# Side-chain replacements in a minibinder against protein FJY76_00935

The target is protein FJY76_00935: MNQKERSFALKTARSAVELWVREGKRFKPAGTPKPFLDERGCFVTLTKYGELRGCIGYPGPVMPLIDALVGAAISACRDPRFPPLDVSELKKVKIEISVLTKPKPIRPADVKVGQDGLIIKRGFCSGLLLPQVATEHGWSREEFLSQTCVKAGLQPGAWKEKGTEILAFRAEVFSEK

The starting minibinder is: MDLEGYKLIRSFKDEYGRTIEVYYNKEKKKAIIIEKDKDGKVSMEVELSKVEDVGFYLDKFDPKIAMAVVEEILNQ

Backbone model:
């Protein structure tokens, strides 16, 4: 994303958070830039005093990015791990957005553990694992591929079989200053 | 979002008490998924045209429910 698109995303997320917290209403953006109409996943993270205050995402590339962004922003305010975000907290929270890149076909040998997220698809089965999942578990490249198959409801070795789609994506992270 | 012509095919709660409702319109071949918080306020509303995307969306909540919904849509 370029700087204008990042600014739009942050302003959109901020508007969604503020409208929801103040009025309980879903923000409806006007004049949505064309890149936000592409189907992409995202996460919205709220931090307060440098600590996690809420983090919700829609990682699957199954809806327009704009809808995932607004939904994630609202849901982060109501992250069940925390009390609902209060009006008094609005000026104290910082918004961070993770936009997942459009998934691209990748050969198993080219997968970079710790950098690539994976989507594996076969028929109506699909699964997604974020890059940090592999790092947190200490998985090798083959283990990461196998576990993404299991996430998809497939046998661990399905990534070796013809007819299995393997897609990679990255996360682009930016925040309010 | 207008639910005219949509049939509720599944309603379930996630582990945090949020309610997930799945609607399907056979004529339009589209699904609408609505997430409600504990207070019943709509926090997410999405329209999906591909059945595999419905499965992909619901898998984050419960893989068994995702499969059952996909199968029900395919049997429409």
């Amino acid at each position: 994303m370029n700087q204008k698109e990042r600014s739009f995303a942050l302003k959109t997320a901020r508007s969604a958070v503020e409208l929801w917290v103040r009025e309980g209403k879903r923000f409806k953006p006007a004049g949505t830039p064309k890149p936000f109409l592409d189907e992409r996943g995202c996460f919205v993270t709220l931090t307060k005093y440098g600590e996690l205050r809420g983090c919700i995402g829609y990682p699957g590339p199954v809806m327009p990015l704009i809808d995932a962004l607004v939904g994630a922003a609202i849901s982060a305010c109501r992250d069940p791990r925390f009390p609902p975000l209060d009006v008094s907290e609005l000026k104290k929270v910082k918004i961070e957005i993770s936009v997942l890149t459009k998934p691209k076909p990748i050969r198993p040998a080219d997968v970079k553990v710790g950098q690539d997220g994976l989507i594996i698809k076969r028929g109506f089965c699909s699964g997604l694992l974020l890059p940090q999942v592999a790092t947190e578990h200490g998985w090798s490249r083959e283990e990461f591929l196998s576990q993404t198959c299991v996430k998809a409801g497939l046998q661990p070795g399905a990534w070796k079989e013809k007819g299995t789609e393997i897609l990679a994506f990255r996360a682009e992270v930016f925040s309010e200053k | 979002m207008d639910l005219e012509g949509y049939k509720l095919i599944r309603s379930f709660k996630d582990e945090y008490g949020r309610t997930i409702e799945v609607y399907y319109n056979k004529e339009k071949k589209k699904a609408i998924i609505i997430e409600k918080d504990k207070d019943g306020k709509v926090s997410m509303e999405v329209e999906l045209s591909k059945v595999e995307d419905v499965g992909f969306y619901l898998d984050k909540f419960d893989p068994k429910i995702a499969m059952a919904v996909v199968e029900e849509i395919l049997n429409q």

All structures and binding effects here are model predictions, and experiments might show otherwise.

## Glu45→Asp and Leu48→Thr

As a result of Glu45→Asp and Leu48→Thr, predicted affinity toward the target falls. In the binder's fourth strand, Glu45 only grazes target Arg26, while Leu48 rests against target Val62. A smaller, more polar threonine may cover that valine poorly, but the variant cannot be placed reliably on the target, and either replacement could be responsible. The starting sequence remains the working design.

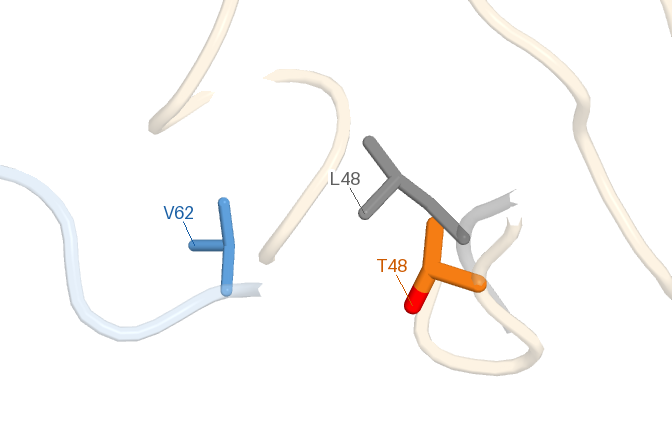
Leu48→Thr beside target Val62, with the old side chain gray, the new one orange and the target blue. In every panel, a dashed line is a polar contact in that particular model; the text goes by what most predictions agree on, which may be fewer bonds.

## Tyr57→Val

The Tyr57→Val variant's affinity is estimated to be lower than that of the working design. Tyr57, in the binder's first helix, lies against target Tyr58 and Met63. No dependable complex emerges with valine, which probably lacks the ring's reach and is also less suited to a helix. Tyrosine stays.

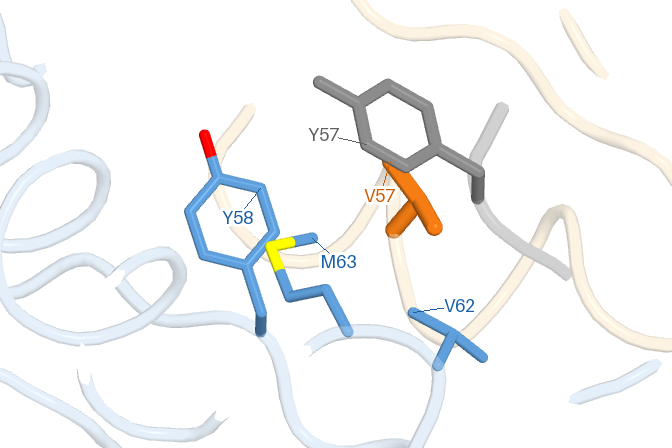
Tyr57→Val with target Tyr58, Val62 and Met63.

## Asp39→Asn

Asp39→Asn appears detrimental to predicted binding. This binder loop residue has no consistent partner on the target, and the variant's placement is uncertain, so the contacts do not explain the loss. Aspartate is retained.

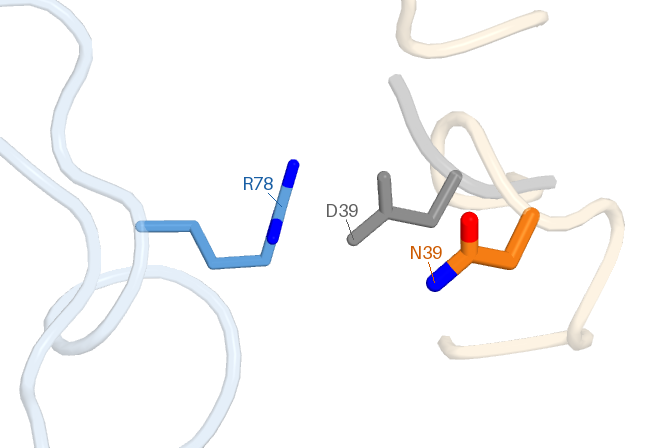
Asp39→Asn with target Arg78.

## Glu35→Asp and Asp39→His

In this binder, combining Glu35→Asp with Asp39→His reduces modelled binding. Glu35, in the binder's third strand, touches target Tyr58 and hydrogen-bonds to it. Aspartate is one carbon shorter and may not reach, although the loop replacement could also contribute, and no reliable bound structure settles the matter. Neither is kept.

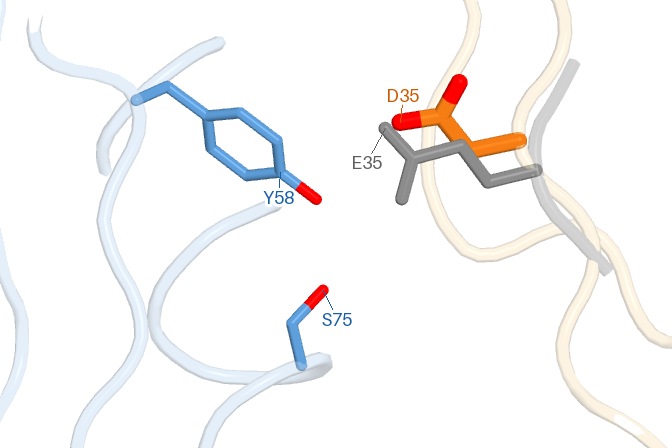
Glu35→Asp with target Tyr58 and Ser75.

## Phe56→Met

Phe56→Met is predicted to render the binder far more potent at binding the target. From the binder's first helix, Phe56 meets target Gly60, Pro61, Val62, Ile119, Ser126, Gly127 and Leu128. Methionine gives up target Pro61 and Ile119 but keeps the rest, and binder Glu52 gains a backbone hydrogen bond to target Ser126. A flexible chain plausibly fits this glycine-lined surface better than a rigid ring. This variant becomes the working design.

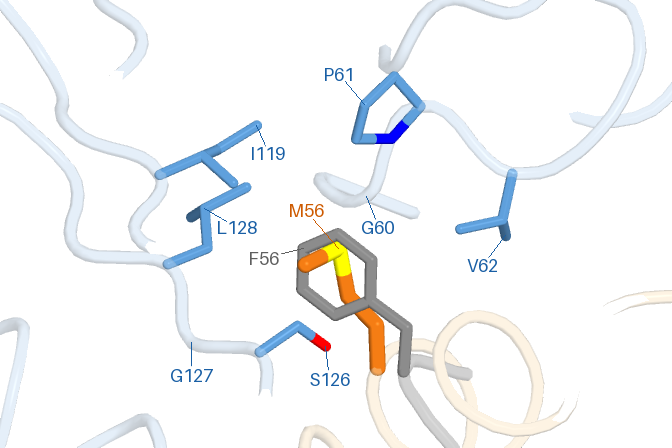
Phe56→Met among target Gly60, Pro61, Val62, Ile119, Ser126, Gly127 and Leu128.

## Asp53→Tyr and Asp59→Asn

With Asp53→Tyr and Asp59→Asn, both in the first helix, the binder gains predicted affinity. Binder Asp53 sits near the like charge of target Glu39. Tyrosine instead leans on that glutamate and hydrogen-bonds to it, while still touching target Val62.

At binder position 59, a salt bridge with target Lys151 gives way to a hydrogen bond with its backbone. Elsewhere, binder Val70 meets target Phe124, and binder Glu52 loses its backbone bond. Relief of repulsion may help, but this comparison cannot divide the credit. Both replacements are carried forward.

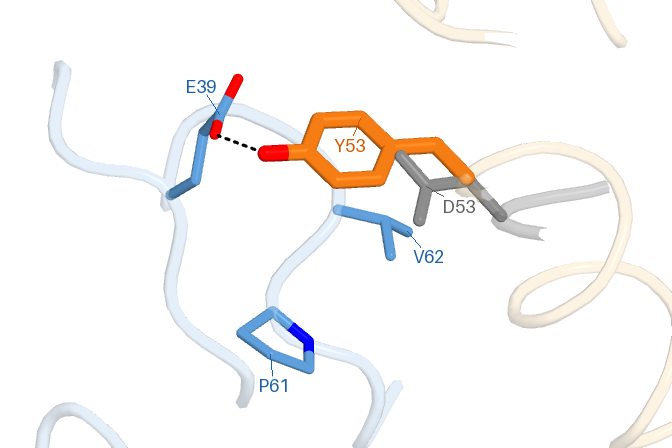
Asp53→Tyr with target Glu39, Pro61 and Val62.

## Met44→Gln and Tyr53→Asn

The affinity of the variant with Met44→Gln and Tyr53→Asn is estimated to be close to that of the working design. Met44, in the binder's fourth strand, contacts target Tyr58, Met63 and Gly71. Glutamine keeps only Tyr58 among these, but hydrogen-bonds to target Arg26 and the backbone of target Asp67.

Binder Asn53 retains target Val62 and lets go of Glu39, while binder Leu48 parts from that valine. The new polar bonds may offset the losses. The working design is unchanged.

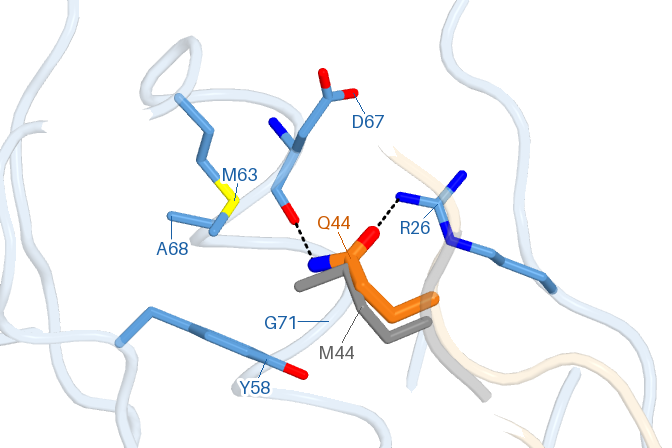
Met44→Gln with target Arg26, Tyr58, Met63, Asp67 and Gly71.

## Glu35→Asn and Val51→Ala

Together, Glu35→Asn and Val51→Ala appear severely detrimental to predicted binding. Binder Glu35 hydrogen-bonds to target Tyr58, and Val51, in the binder's first helix, touches target Phe124. Shortening both side chains may weaken separate parts of the interface at once, though the variant yields no trustworthy complex to inspect. Both replacements are set aside.

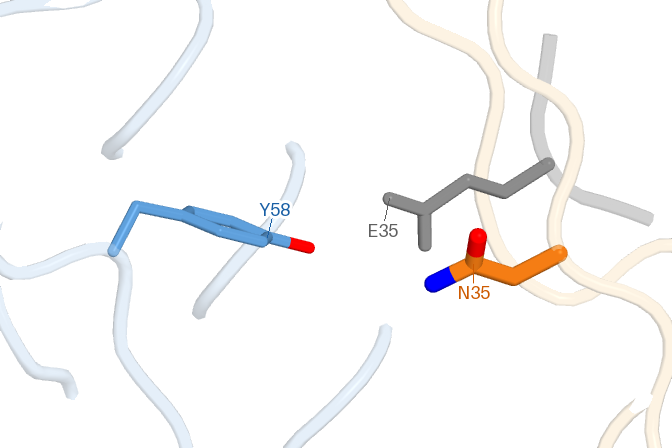
Glu35→Asn with target Tyr58.

## Tyr16→Glu and Tyr57→Ser

In this binder, Tyr16→Glu with Tyr57→Ser sharply reduces computed binding. Tyr16, in a binder loop, rests on target Pro80, while binder Tyr57 covers target Tyr58, Val62 and Met63. Exchanging both rings for smaller polar groups probably removes useful nonpolar surface, but how the variant would sit on the target is unclear. Both tyrosines stay.

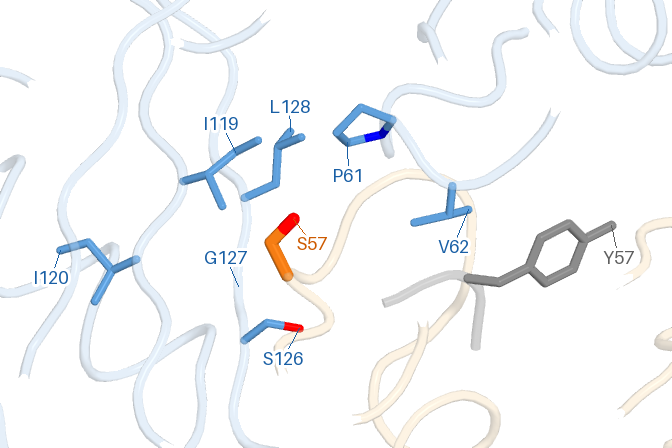
Tyr57→Ser, overlaid on the earlier design's pose, with target residues including Pro61, Val62, Ile119 and Leu128.

## Met56→Gln

Met56→Gln is expected to leave the binder about as potent at binding as the working design. Here binder Met56 contacts target Gly60 and Val62, whereas glutamine contacts target Val62 and Ser126. Both side chains are flexible and similar in length, which suggests that shape matters more than hydrophobicity at this position. Methionine is retained.

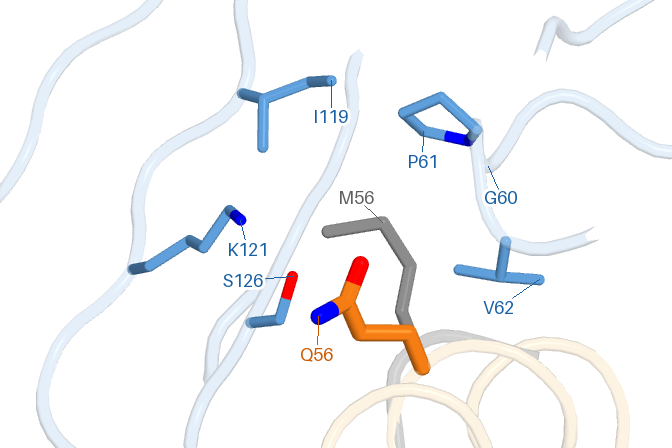
Met56→Gln with target Gly60, Pro61, Val62 and Ser126.

## Met44→Phe and Val51→Ile

As a result of Met44→Phe and Val51→Ile, predicted affinity rises. The partners are unchanged: binder position 44 meets target Tyr58, Met63 and Gly71, and binder position 51 meets target Phe124. Larger nonpolar side chains may fill these sites more completely, although neither replacement is tested alone. Both enter the working design.

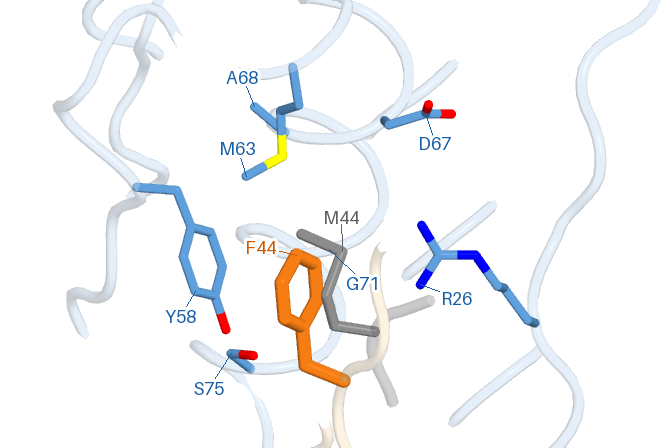
Met44→Phe with target residues including Tyr58, Met63 and Gly71.

## Tyr16→Glu

The Tyr16→Glu variant's affinity is estimated to be below that of the working design. The binder's loop tyrosine now spans target Pro80 and Arg81, while glutamate reaches only the proline. Despite its negative charge, it forms no salt bridge with the arginine, so the ring's broad surface seems more useful here. The replacement is dropped.

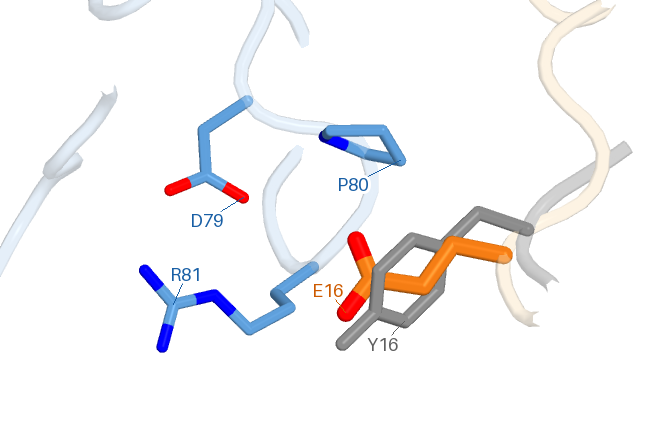
Tyr16→Glu with target Asp79, Pro80 and Arg81.

## Asn59→Thr

Asn59→Thr appears harmful to modelled binding. Binder Asn59 hydrogen-bonds to the target backbone at Ser126, Leu128 and Lys151, and nestles against target Gly127 and Lys151. Threonine preserves only the Ser126 bond, probably because its short hydroxyl-bearing chain cannot span what the amide does.

Binder Met56 gains a backbone bond to target Ser126 but loses target Leu128, and binder Pro63 separates from target Lys151. Asparagine stays.

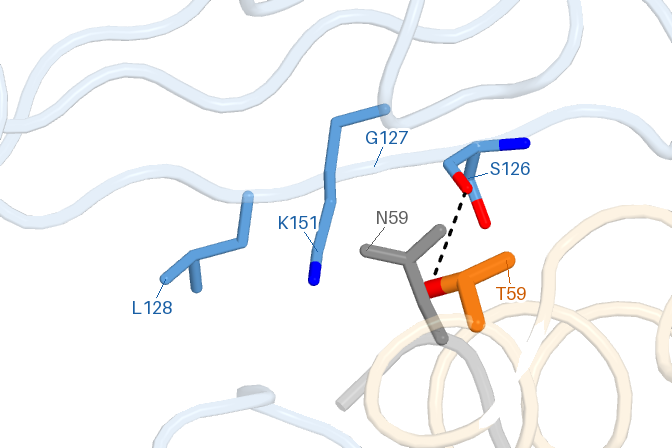
Asn59→Thr with target Ser126, Gly127, Leu128 and Lys151.

## Asn59→Asp

In this binder, Asn59→Asp greatly reduces predicted binding. No well-defined complex results, but chemistry suggests a reason. Aspartate matches asparagine in size, yet its side chain cannot donate hydrogen bonds and would present a negative charge to the target's backbone carbonyls. This isolated reversal supports the amide's value, even though aspartate forms a salt bridge with target Lys151 in an earlier design. The working design keeps Asn59.

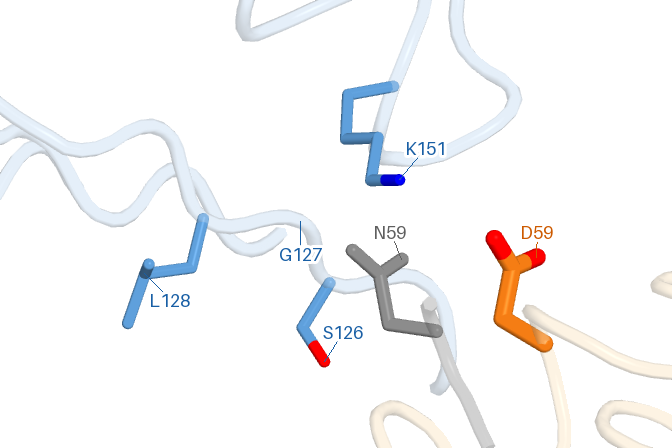
Asn59→Asp with target Ser126, Gly127, Leu128 and Lys151.

## Phe44→Tyr

Phe44→Tyr is predicted to make the binder far less potent at binding the target. The ring still meets target Tyr58 and Gly71, but trades target Met63 for Arg26. Farther away, binder Lys41 loses target Trp20, and binder Met56 and Asn59 both lose their links to target Leu128.

Since glutamine is tolerated here in an earlier paired variant, polarity alone is an unlikely cause. More plausibly, a hydroxyl on a rigid ring fits poorly and shifts the interface. Phenylalanine remains.

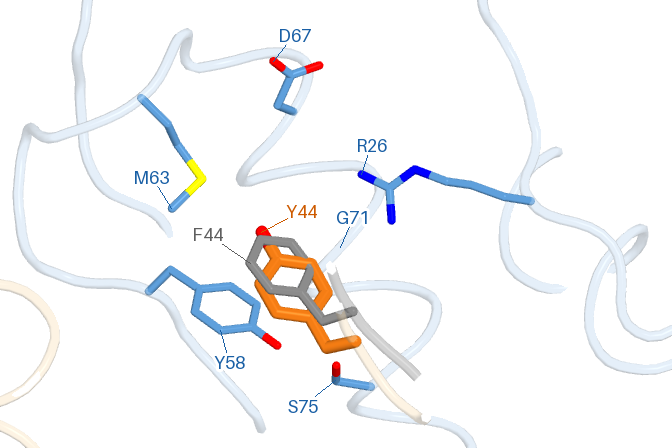
Phe44→Tyr with target Arg26, Tyr58, Met63 and Gly71.

## Ser43→Thr

Through Ser43→Thr, the binder gains computed affinity. Ser43, in its fourth strand, only brushes target Ile74, Ser75 and Arg78, whereas threonine settles against target Trp20 and Arg78. The added methyl group probably supplies contact surface, and threonine's branching suits a strand. Binder Asn59 adds a backbone hydrogen bond to target Lys151, while binder Tyr57 loses target Met63. The replacement is carried forward.

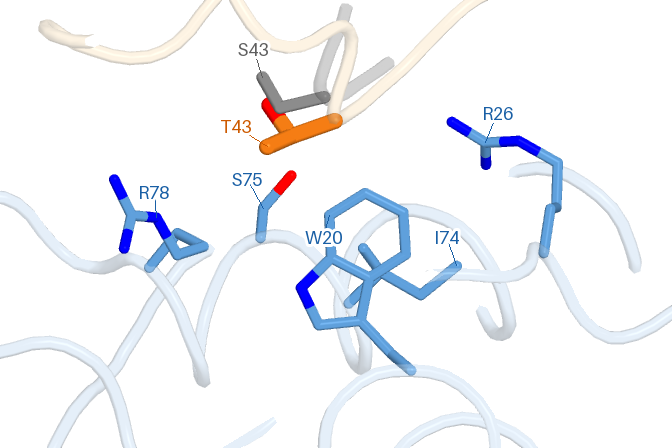
Ser43→Thr with target Trp20, Ile74, Ser75 and Arg78.

## Ser49→Val

The Ser49→Val variant's affinity is estimated to be similar to that of the working design. Either side chain in this binder loop makes only glancing contact with target Glu39, which may explain the indifference. Binder Tyr57 regains target Met63, while binder Asp37 and Asn59 lose close packing with target Arg78 and Gly127, respectively. Serine is kept.

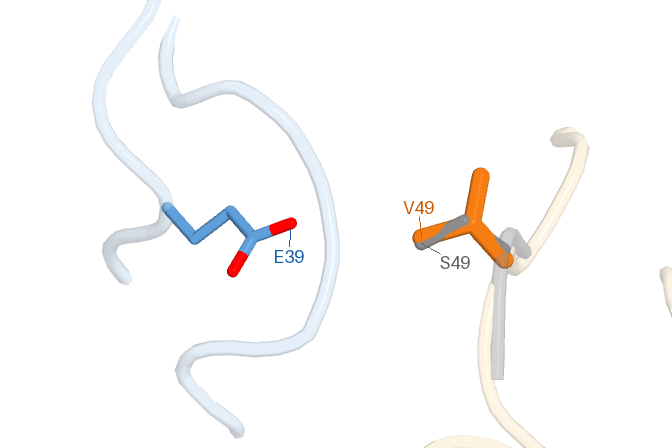
Ser49→Val with target Glu39.

## Val46→Ala

Val46→Ala appears detrimental to predicted binding. Both side chains reach target Met63 from the binder's fourth strand, but alanine offers less surface. Although binder Glu45 picks up target Arg26, binder Tyr16 loses target Arg81, and binder Asn59 loses its contact with target Gly127 and its bond to Leu128. Valine's bulk may help seat the wider interface, and it is retained.

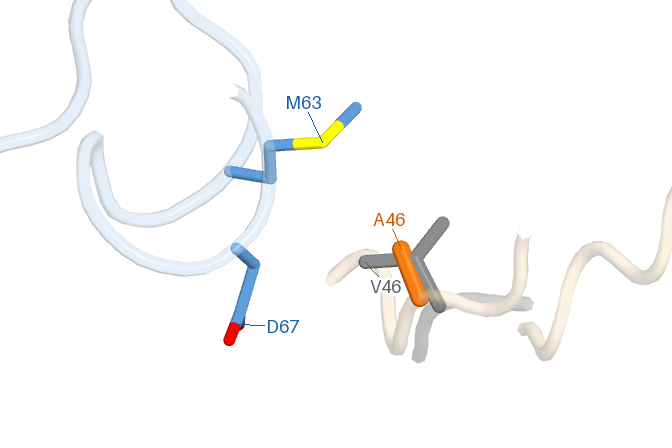
Val46→Ala with target Met63 and Asp67.

## The resulting design and what the target favors

The best design carries Ser43→Thr, Met44→Phe, Val51→Ile, Asp53→Tyr, Phe56→Met and Asp59→Asn. It is predicted to bind far better than the start, and its interface is modelled with confidence.

Its sequence is: MDLEGYKLIRSFKDEYGRTIEVYYNKEKKKAIIIEKDKDGKVTFEVELSKIEYVGMYLNKFDPKIAMAVVEEILNQ

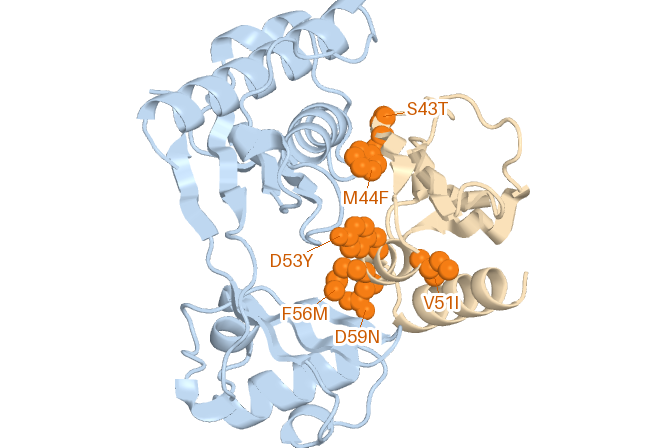
The whole final complex, with the target pale blue, the binder pale orange and side chains that differ from the start as orange spheres.

The predictions favor a flexible side chain such as methionine or glutamine at binder position 56, facing target Val62 and Ser126, and asparagine at binder position 59 to hydrogen-bond with the target backbone. They also favor threonine at binder position 43, against target Trp20 and Arg78. Each preference rests on single replacements.

Around target Tyr58, Val62 and Met63, the modelled interface uses the nonpolar and aromatic surfaces of binder Phe44, Val46, Leu48 and Tyr57. Binder Tyr16 covers target Pro80 and Arg81, and binder Asp37 and Asp39 form salt bridges with target Arg78. Support for binder Glu35 at target Tyr58, binder Ile51 at target Phe124 and binder Tyr53 at target Glu39 comes only from paired replacements, as does that for binder Leu48.

In the binder, the predictions argue against phenylalanine at 56, aspartate or threonine at 59, tyrosine at 44, glutamate at 16, asparagine at 39, and smaller side chains at 46 or 57.